Designing a minibinder against a pentapeptide repeat protein

A lone phenylalanine sits among the largely charged and polar side chains of this site, which spans neighboring strands and loops of a pentapeptide repeat-containing protein from the Terrabacteria group.

The target sequence: MPEPAEDETNLEAGETYDTETFAGPVTGNAGTASFLDCHFDGADLSGLRADRARFSHCHFTDVRASELRLVDASLLDSELVDCRLGAVDASGAELRRLRWTGGKVDFANFRTASMREVTFTGVEFGELDLLTARLKKVTFAGCRIGRLALSGVELHDVDLSDAELLVVDGVGSLAGVTLSRDQVQLLAAAFAEHLGITVAD

The starting binder, a helical design of 84 residues: MLSEEEKEALYKAVLEEINKLAKNYTIITEDAKKLKAEGKTEEAEELLLFFFGIMMSNRFPKYAGDPALQKAVKEAVKEFLKEN

Co-folded model of the target and the binder:
């Protein structure tokens, strides 16, 4: 690679990007845009608005963003590796056949989102909001989640057993999850509270 | 309508929570500090308000949607950014 791909890129709404590589700052409004076979290599997506954008067979490696808007977007057959994301608004998003490996997200809003065949491996979430989301065949392996919000979530074949969960809100919505024995023990007080059980000292 | 004492207590609680969260949620706060160092303090405040506005609604559900909370968060973000 003779020159670093640090040039700023301005995206446009509704456009189709096919087999392109983006690095450096990526700006603009990519609402309803389509990305096919694209790579975001070391790109800075801070402030990018990609509502209803479609990403298919895309790869995000070493991507950073202070804030990123993906409301109602879709990520299909795609991969994220070692990304550093401050606040991600992915409410209503569709994630299908997605691998997300490493990196950190301070806050991820997946309210009303749909996830199917998604694997998070070694990702640190400061807060992960799944309020009223629907998850099927989802695994969190080696992840750390500071606060997990689950009220109203629908879970089918969701494996959290290899994640570190610090705070869990909405434990009444855990039907369909796999937890480890240690996790069940750590959540016992929350289960009791949800059931209206008084826990004596 | 919150009394002045209640507004002050809310502000202090919000500021305490923001300081606690900032220790563990470093990406957005480091980016805000960078913007401030570049002289873009209003942009830094907007970034933190976006992040902490959401977080504080979840932490103080009694006040969710109350303008008093939004005001407390705005003032606490300004104080946080001034000290950091």
């Amino acid at each position: 690679m003779p020159e670093p791909a640090e040039d700023e890129t301005n995206l446009e709404a509704g456009e189709t990007y096919d087999t392109e590589t983006f690095a450096g700052p990526v700006t603009g409004n990519a609402g309803t845009a389509s990305f096919l076979d694209c790579h975001f290599d070391g790109a800075d997506l801070s402030g990018l608005r990609a509502d209803r954008a479609r990403f298919s067979h895309c790869h995000f490696t070493d991507v950073r963003a202070s804030e990123l808007r993906l409301v109602d977007a879709s990520l299909l057959d795609s991969e994220l590796v070692d990304c550093r994301l401050g606040a991600v608004d992915a409410s209503g998003a569709e994630l299908r056949r997605l691998r997300w490996t490493g990196g950190k997200v301070d806050f991820a809003n997946f309210r009303t989102a749909s996830m199917r065949e998604v694997t998070f491996t070694g990702v640190e979430f400061g807060e992960l909001d799944l309020l009223t989301a629907r998850l099927k065949k989802v695994t969190f392996a080696g992840c750390r989640i500071g606060r997990l919000a689950l009220s109203g979530v629908e879970l089918h074949d969701v494996d959290l057993s290899d994640a570190e969960l610090l705070v869990v809100d909405g434990v009444g919505s855990l039907a369909g999850v796999t937890l480890s024995r240690d996790q069940v023990q750590l959540l016992a007080a929350a289960f009791a509270e949800h059931l209206g059980i008084t826990v004596a000292d | 309508m919150l009394s002045e004492e209640e507004k002050e207590a809310l502000y202090k609680a919000v500021l305490e929570e923001i300081n606690k969260l900032a220790k563990n949620y470093t990406i957005i706060t480091e980016d805000a500090k960078k913007l401030k160092a570049e002289g873009k303090t209003e942009e830094a405040e907007e970034l933190l308000l976006f992040f902490f506005g959401i977080m504080m609604s979840n932490r103080f559900p009694k006040y969710a949607g109350d303008p008093a909370l939004q005001k407390a968060v705005k003032e606490a973000v300004k104080e946080f950014l001034k000290e950091n």

That phenylalanine is target F107. The binder lays its third helix across it and sets its second helix against the target loops bearing S66, G86 and D106. Structures and outcomes alike are computed, with every effect on binding taken from a model's assessment of the interface and none measured. Each variant is compared with the parent, the best design so far, and mutations are always in the binder.

The first variant is I28S, in the second helix, where the isoleucine rests against target S66 and hydrogen bonds through its backbone to D106. It ranks better and becomes the parent. The serine hydrogen bonds to the backbone of S66, while binder F50, F51 and I54 gain contact with target D89, G86 and N109, respectively. A small polar residue probably suits this loop and lets the third helix settle closer.

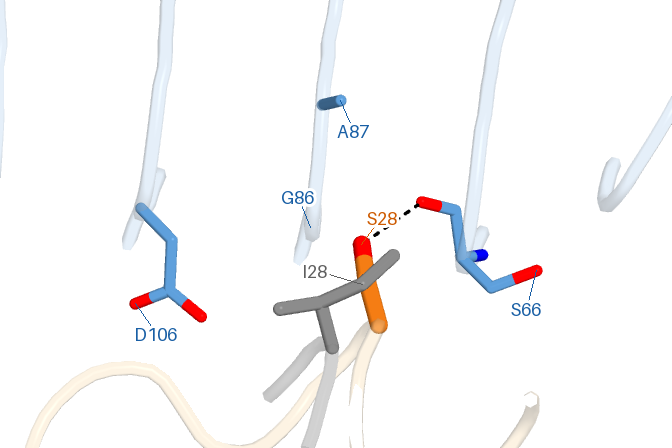
I28S near target S66, G86, A87 and D106, with the old side chain gray, the new one orange and target residues blue. Dashes in these pictures mark polar contacts in a single prediction; the text counts only contacts that most of the models share.

L47A and F50L shrink two side chains on the third helix. L47 touches target S66 and E67, and F50 spreads over E67, R69, A87 and D89. The variant ranks far worse, and the model cannot place the binder reliably. Lost surface coverage is a plausible cause, though either mutation could be responsible.

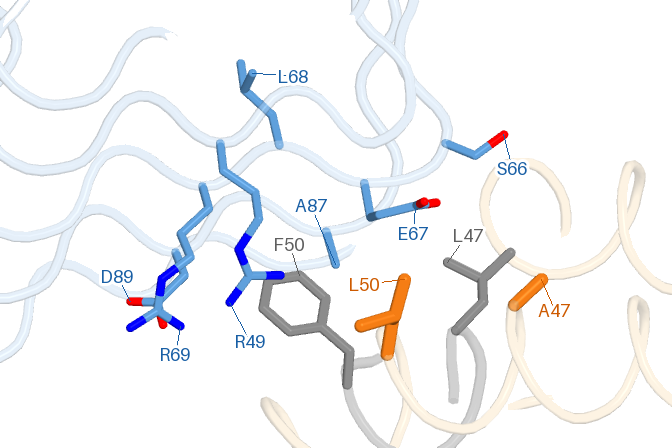
F50L and L47A beside target S66, E67, R69, A87 and D89.

S28L replaces the serine bonded to the target's S66 backbone, and I54Q replaces a third-helix isoleucine lying against target F107 and N109. Together they rank worse. Q54 keeps F107 and hydrogen bonds to N109, but L28 offers only a backbone bond to D106, and binder T26, L47 and F51 lose contacts. Renewed bulk at 28 may undo the closer fit, or a polar amide may suit F107 poorly.

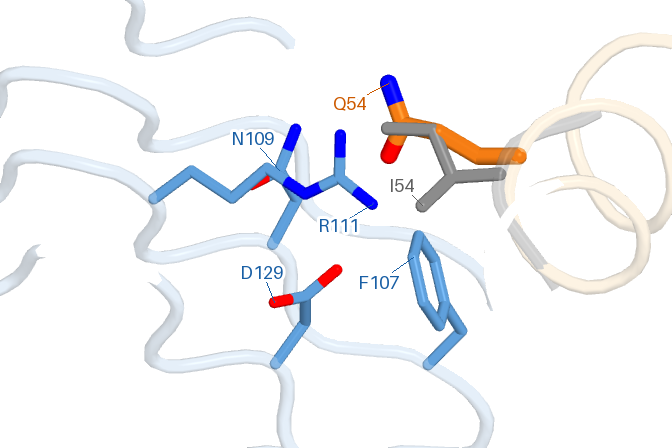
I54Q with target F107, N109, R111 and D129.

R59N changes a third-helix arginine that forms a salt bridge with target E127 and lies against the like-charged R147. This one ranks far worse. The asparagine hydrogen bonds to R147 but no longer engages E127. In this setting, the salt bridge and long side chain appear to be worth more than relief from charge repulsion.

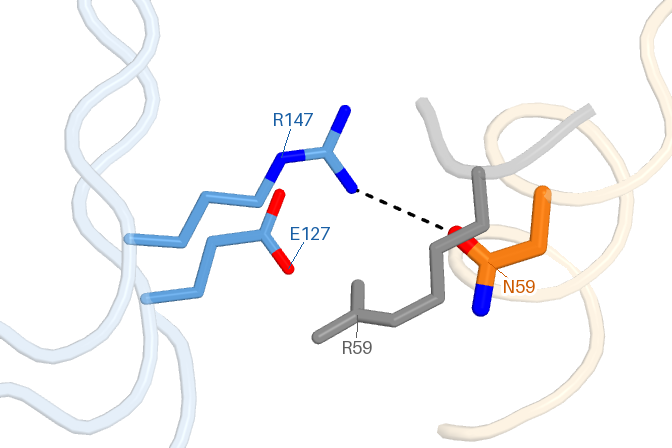
R59N with target E127 and R147.

I27Y is paired with F50V. In the second helix, I27 nestles against target R84, L85, G86 and D106, while F50 covers the patch from E67 to D89. The result ranks far worse, with no dependable binding geometry. Tyrosine may crowd the loop and valine may leave the strands uncovered, but the two effects cannot be separated.

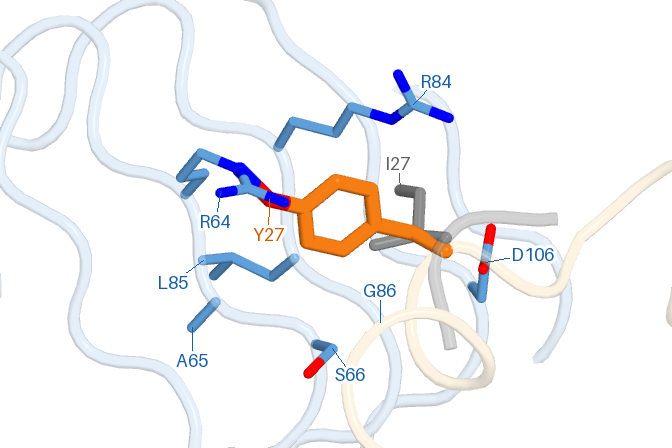
I27Y among target R84, L85, G86 and D106.

S28P alters the serine that bonds to target S66, and F51Y adds a hydroxyl to a third-helix ring touching target G86, A87, D106 and F107. The pair ranks far worse. P28 touches G86, Y51 retains only A87 and D106, and binder T26 and I27 lose their backbone bonds to D106. Proline lacks an amide hydrogen and may disturb the start of the helix, although the added hydroxyl could also be at fault.

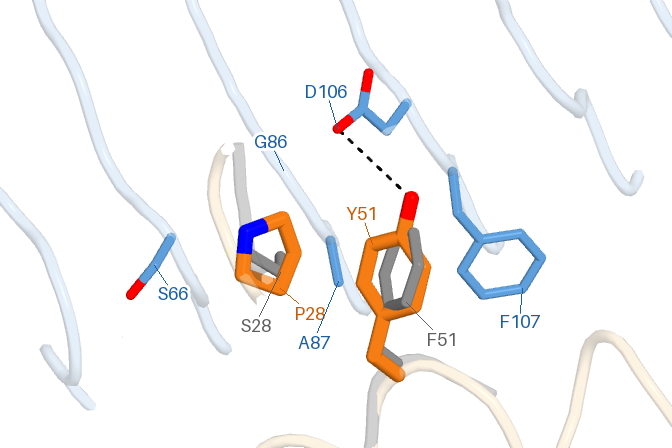
F51Y and S28P near target S66, G86, A87, D106 and F107.

Y25F, I27V, F51I and R59V come together. Y25, in the loop before the second helix, touches target D106 and G126 and hydrogen bonds to the G126 backbone. I27 lies along the R84 loop, F51 reaches from G86 to F107, and R59 pairs with E127. The variant ranks about the same, so the parent stays. I51 keeps only A87 and V59 leaves the interface, but F25 adds F107 and E127, V27 adds K104, and binder T26 and S28 gain bonds to K104 and D106. Gains may offset losses here, and the salt bridge is evidently dispensable in some combinations.

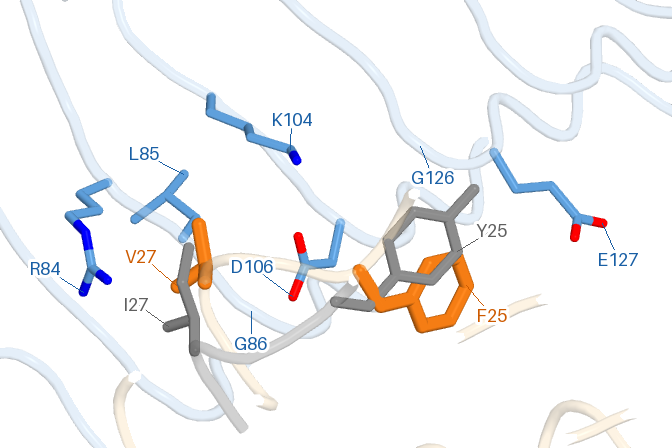
I27V and Y25F with target R84, G86, K104, D106, G126 and E127.

I54M changes the residue against target F107 and N109, and Q70K changes a fourth-helix residue with no lasting target contact. This variant ranks better, and both mutations are carried forward. M54 keeps F107 and exchanges N109 for D89, while K70 stays off the interface. A flexible nonpolar chain fitting the strand surface is the likelier explanation, though it is not tested alone.

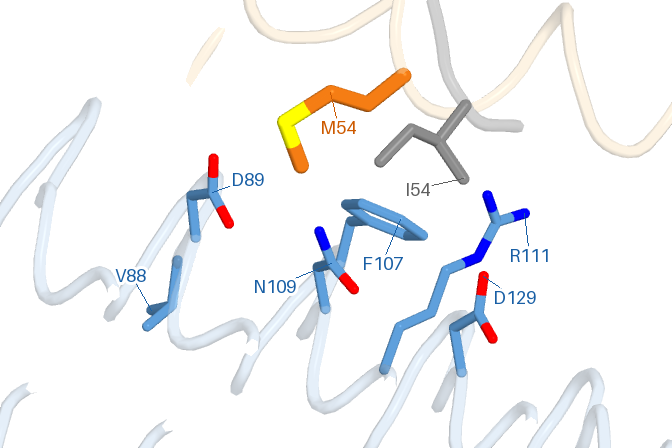
I54M with target D89, F107 and N109.

N24Y replaces a first-helix asparagine that grazes target K104 and D106, and L47Q replaces the leucine on target S66 and E67. The combination ranks worse. Y24 only brushes K104, and Q47 hydrogen bonds to S66 but gives up E67. An exposed hydrogen bond may be a poor exchange for the leucine's close fit.

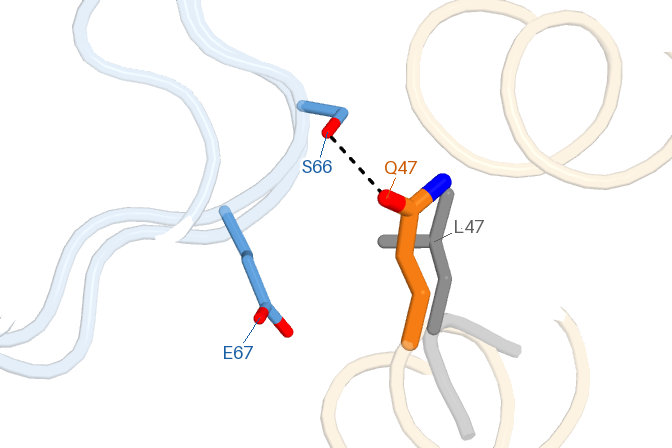
L47Q beside target S66 and E67.

K71E reverses a charge on the fourth helix, at a position that does not engage the target. The ranking is essentially unchanged, and the mutation is not kept. The glutamate makes no contact either, which presumably explains the indifference.

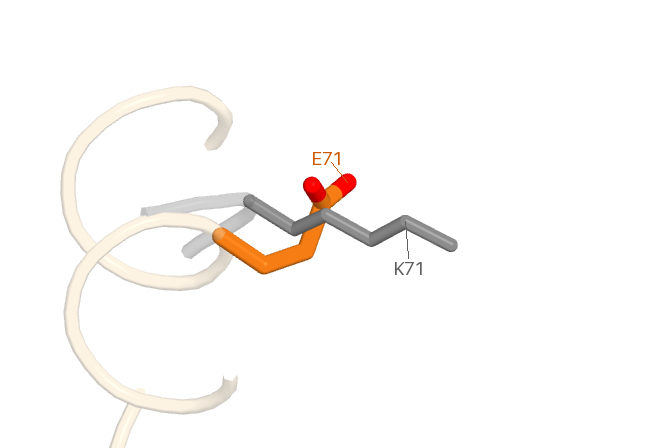
K71E, with no target residue near enough to be drawn.

Y25E, I27M, D31E and R59I alter the residues on target G126, the R84 loop, R64 and E127, respectively. D31, in the second helix, forms a salt bridge with R64 and a hydrogen bond to S66. The variant ranks far worse. M27 extends toward R64, A65 and S66, but E25 and I59 lose the target, and E31 merely touches S66. Losing both salt bridges while placing an acid near target D106 probably outweighs the methionine's reach.

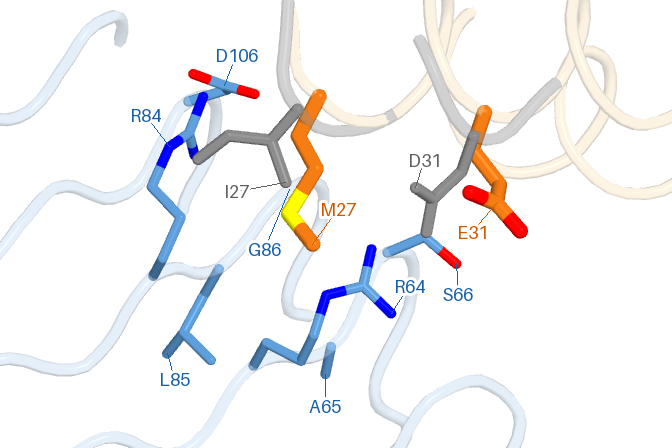
I27M and D31E with target R64, S66, R84, G86 and D106.

F50V and N58T both shorten third-helix side chains, the ring over target E67, R69, A87 and D89 and an asparagine hydrogen bonded to target R111 and D129. They rank far worse than the parent. V50 reaches only E67, T58 just skims R111, and binder M55 loses E127. Both replacements seem too short for their predecessors' partners.

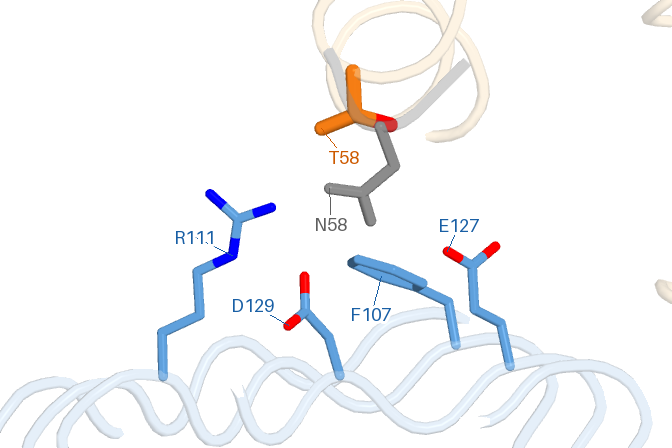
N58T with target F107, R111, E127 and D129.

L47F and F50I put a ring at the position touching target S66 and E67 and remove the one spanning E67 to D89. This arrangement ranks far worse and yields no trustworthy model of the complex. A ring one helical turn away apparently cannot stand in for F50, and may itself fit badly.

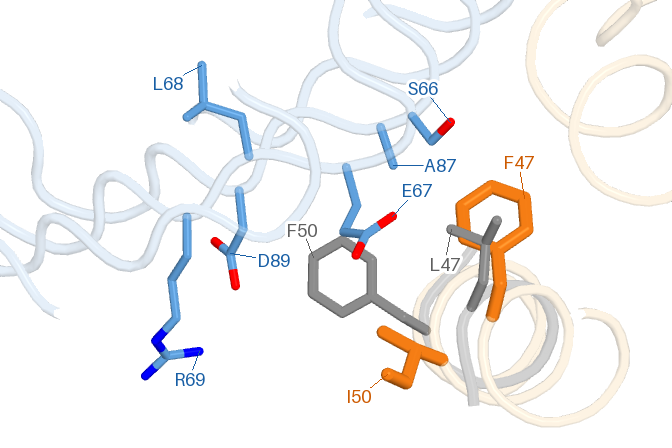
F50I and L47F near target S66, E67, R69, A87 and D89.

N24Y, Y25G, F51W and R59L change, in order, a light contact with target K104 and D106, the ring on D106 and G126, the ring on G86, A87 and D106, and the salt bridge to E127. The set ranks far worse, and the binder's placement becomes uncertain. Glycine removes a contact surface and tryptophan may crowd the center, but no single cause can be assigned.

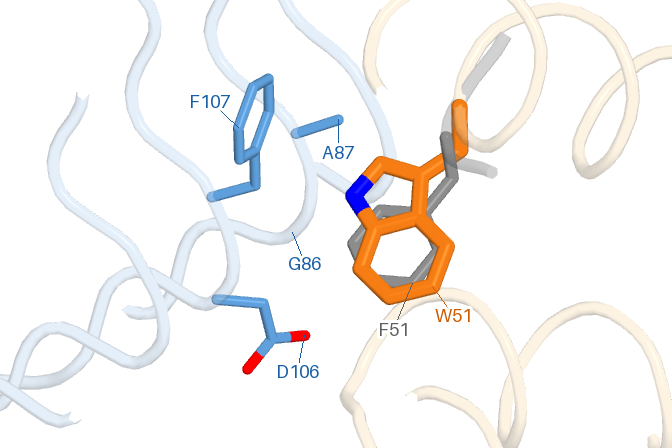
F51W with target G86, A87, D106 and F107.

K20E, N24S, E30D and S57P are spread over the first three helices. Of the old residues, only N24 meets the target, and then only lightly at K104 and D106. The variant ranks better and is the new parent. S24 makes a backbone hydrogen bond to K104, while the other three remain out of contact. That bond may help, as might a shift in helix shape, but the contacts do not establish which mutation matters.

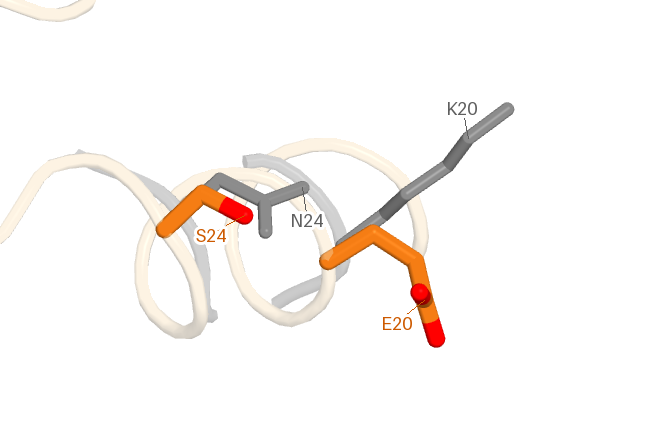
N24S and K20E, shown with no target residue within drawing range.

F50W enlarges the ring lying over target E67, R69, A87 and D89. It ranks worse. Tryptophan touches the same residues, but binder F51 loses F107 and M55 loses E127. The larger ring probably displaces the rest of the helix a little.

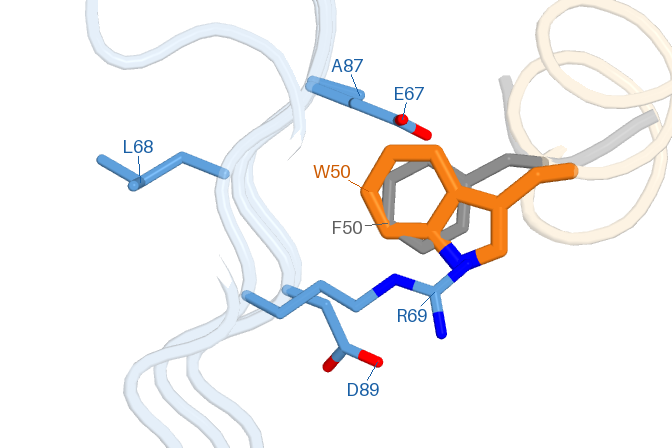
F50W over target E67, R69, A87 and D89.

L21V changes a first-helix residue outside the interface, and Y25L removes the ring that touches target D106 and G126 and bonds to the G126 backbone. The pair ranks better and is kept. L25 holds both contacts without the hydrogen bond. Binder S28 gains a bond to the A87 backbone and M54 reaches N109, while D31 loses its bond to S66, F51 loses G86 and M55 loses E127. Nonpolar contact seems sufficient at 25, though the gain could come from either mutation.

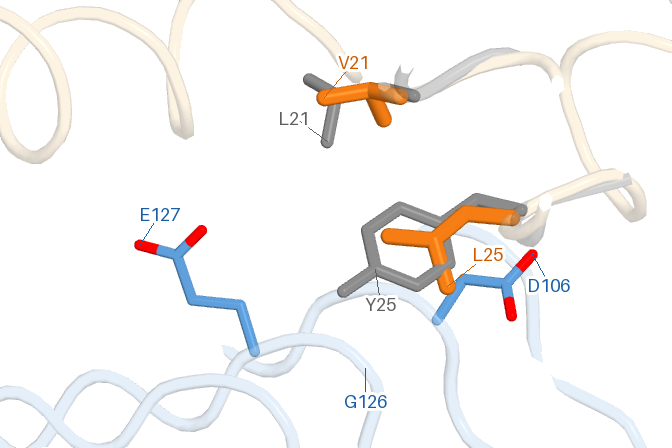
Y25L and L21V with target D106, G126 and E127.

M54F and M55W enlarge adjacent third-helix methionines, the first touching target D89, F107 and N109 and the second F107. The variant ranks far worse. Both rings meet F107, and W55 adds E127, but position 54 loses N109, binder S28 loses its bond to A87, and the R59 salt bridge breaks. The combined bulk probably pushes the helix out of position.

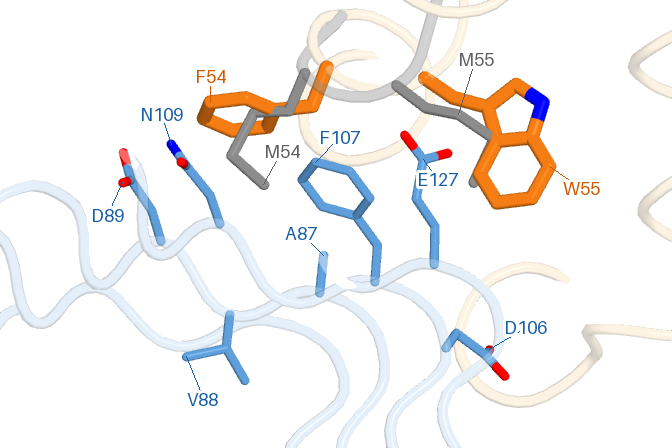
M54F and M55W around target D89, F107, N109 and E127.

The best design overall carries K20E, L21V, N24S, Y25L, I28S, E30D, I54M, S57P and Q70K. It ranks far better than the start, and its predicted interface is confident.

The final sequence: MLSEEEKEALYKAVLEEINEVAKSLTISTDDAKKLKAEGKTEEAEELLLFFFGMMMPNRFPKYAGDPALKKAVKEAVKEFLKEN

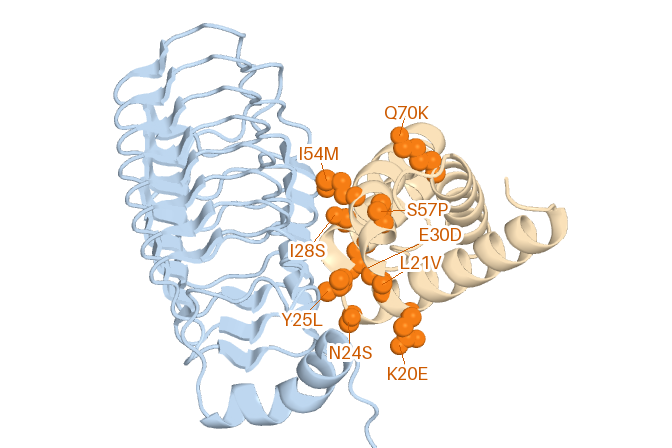
The final complex, with the target pale blue, the binder pale orange and side chains that differ from the start as orange spheres.

The predictions favor a nonpolar face of moderate bulk on the third helix. Binder position 50 does best as phenylalanine over target E67, R69, A87 and D89. Tryptophan alone ranks worse, and every smaller replacement, always accompanied by another mutation, ranks far worse. F51, M54 and M55 surround target F107, and L47 covers S66 and E67. Variants that enlarge these residues or make them polar all fall behind.

Along the target loops, the predictions favor serine at binder position 28, bonded to the S66 and A87 backbone, a branched nonpolar residue at 27 against R84 to G86, and a hydrophobic residue at 25 beside G126. They also favor keeping the backbone bonds from binder T26 and I27 to target D106, which argues against proline at 28.

At the edges, the favored partners are binder D31 for target R64, N58 for R111, E127 and D129, and R59 for E127, despite the nearby R147. The arginine is lost without penalty only alongside other mutations. The modelled interface gives little reason to trade these salt bridges or the close nonpolar fit for a larger ring or a single new hydrogen bond.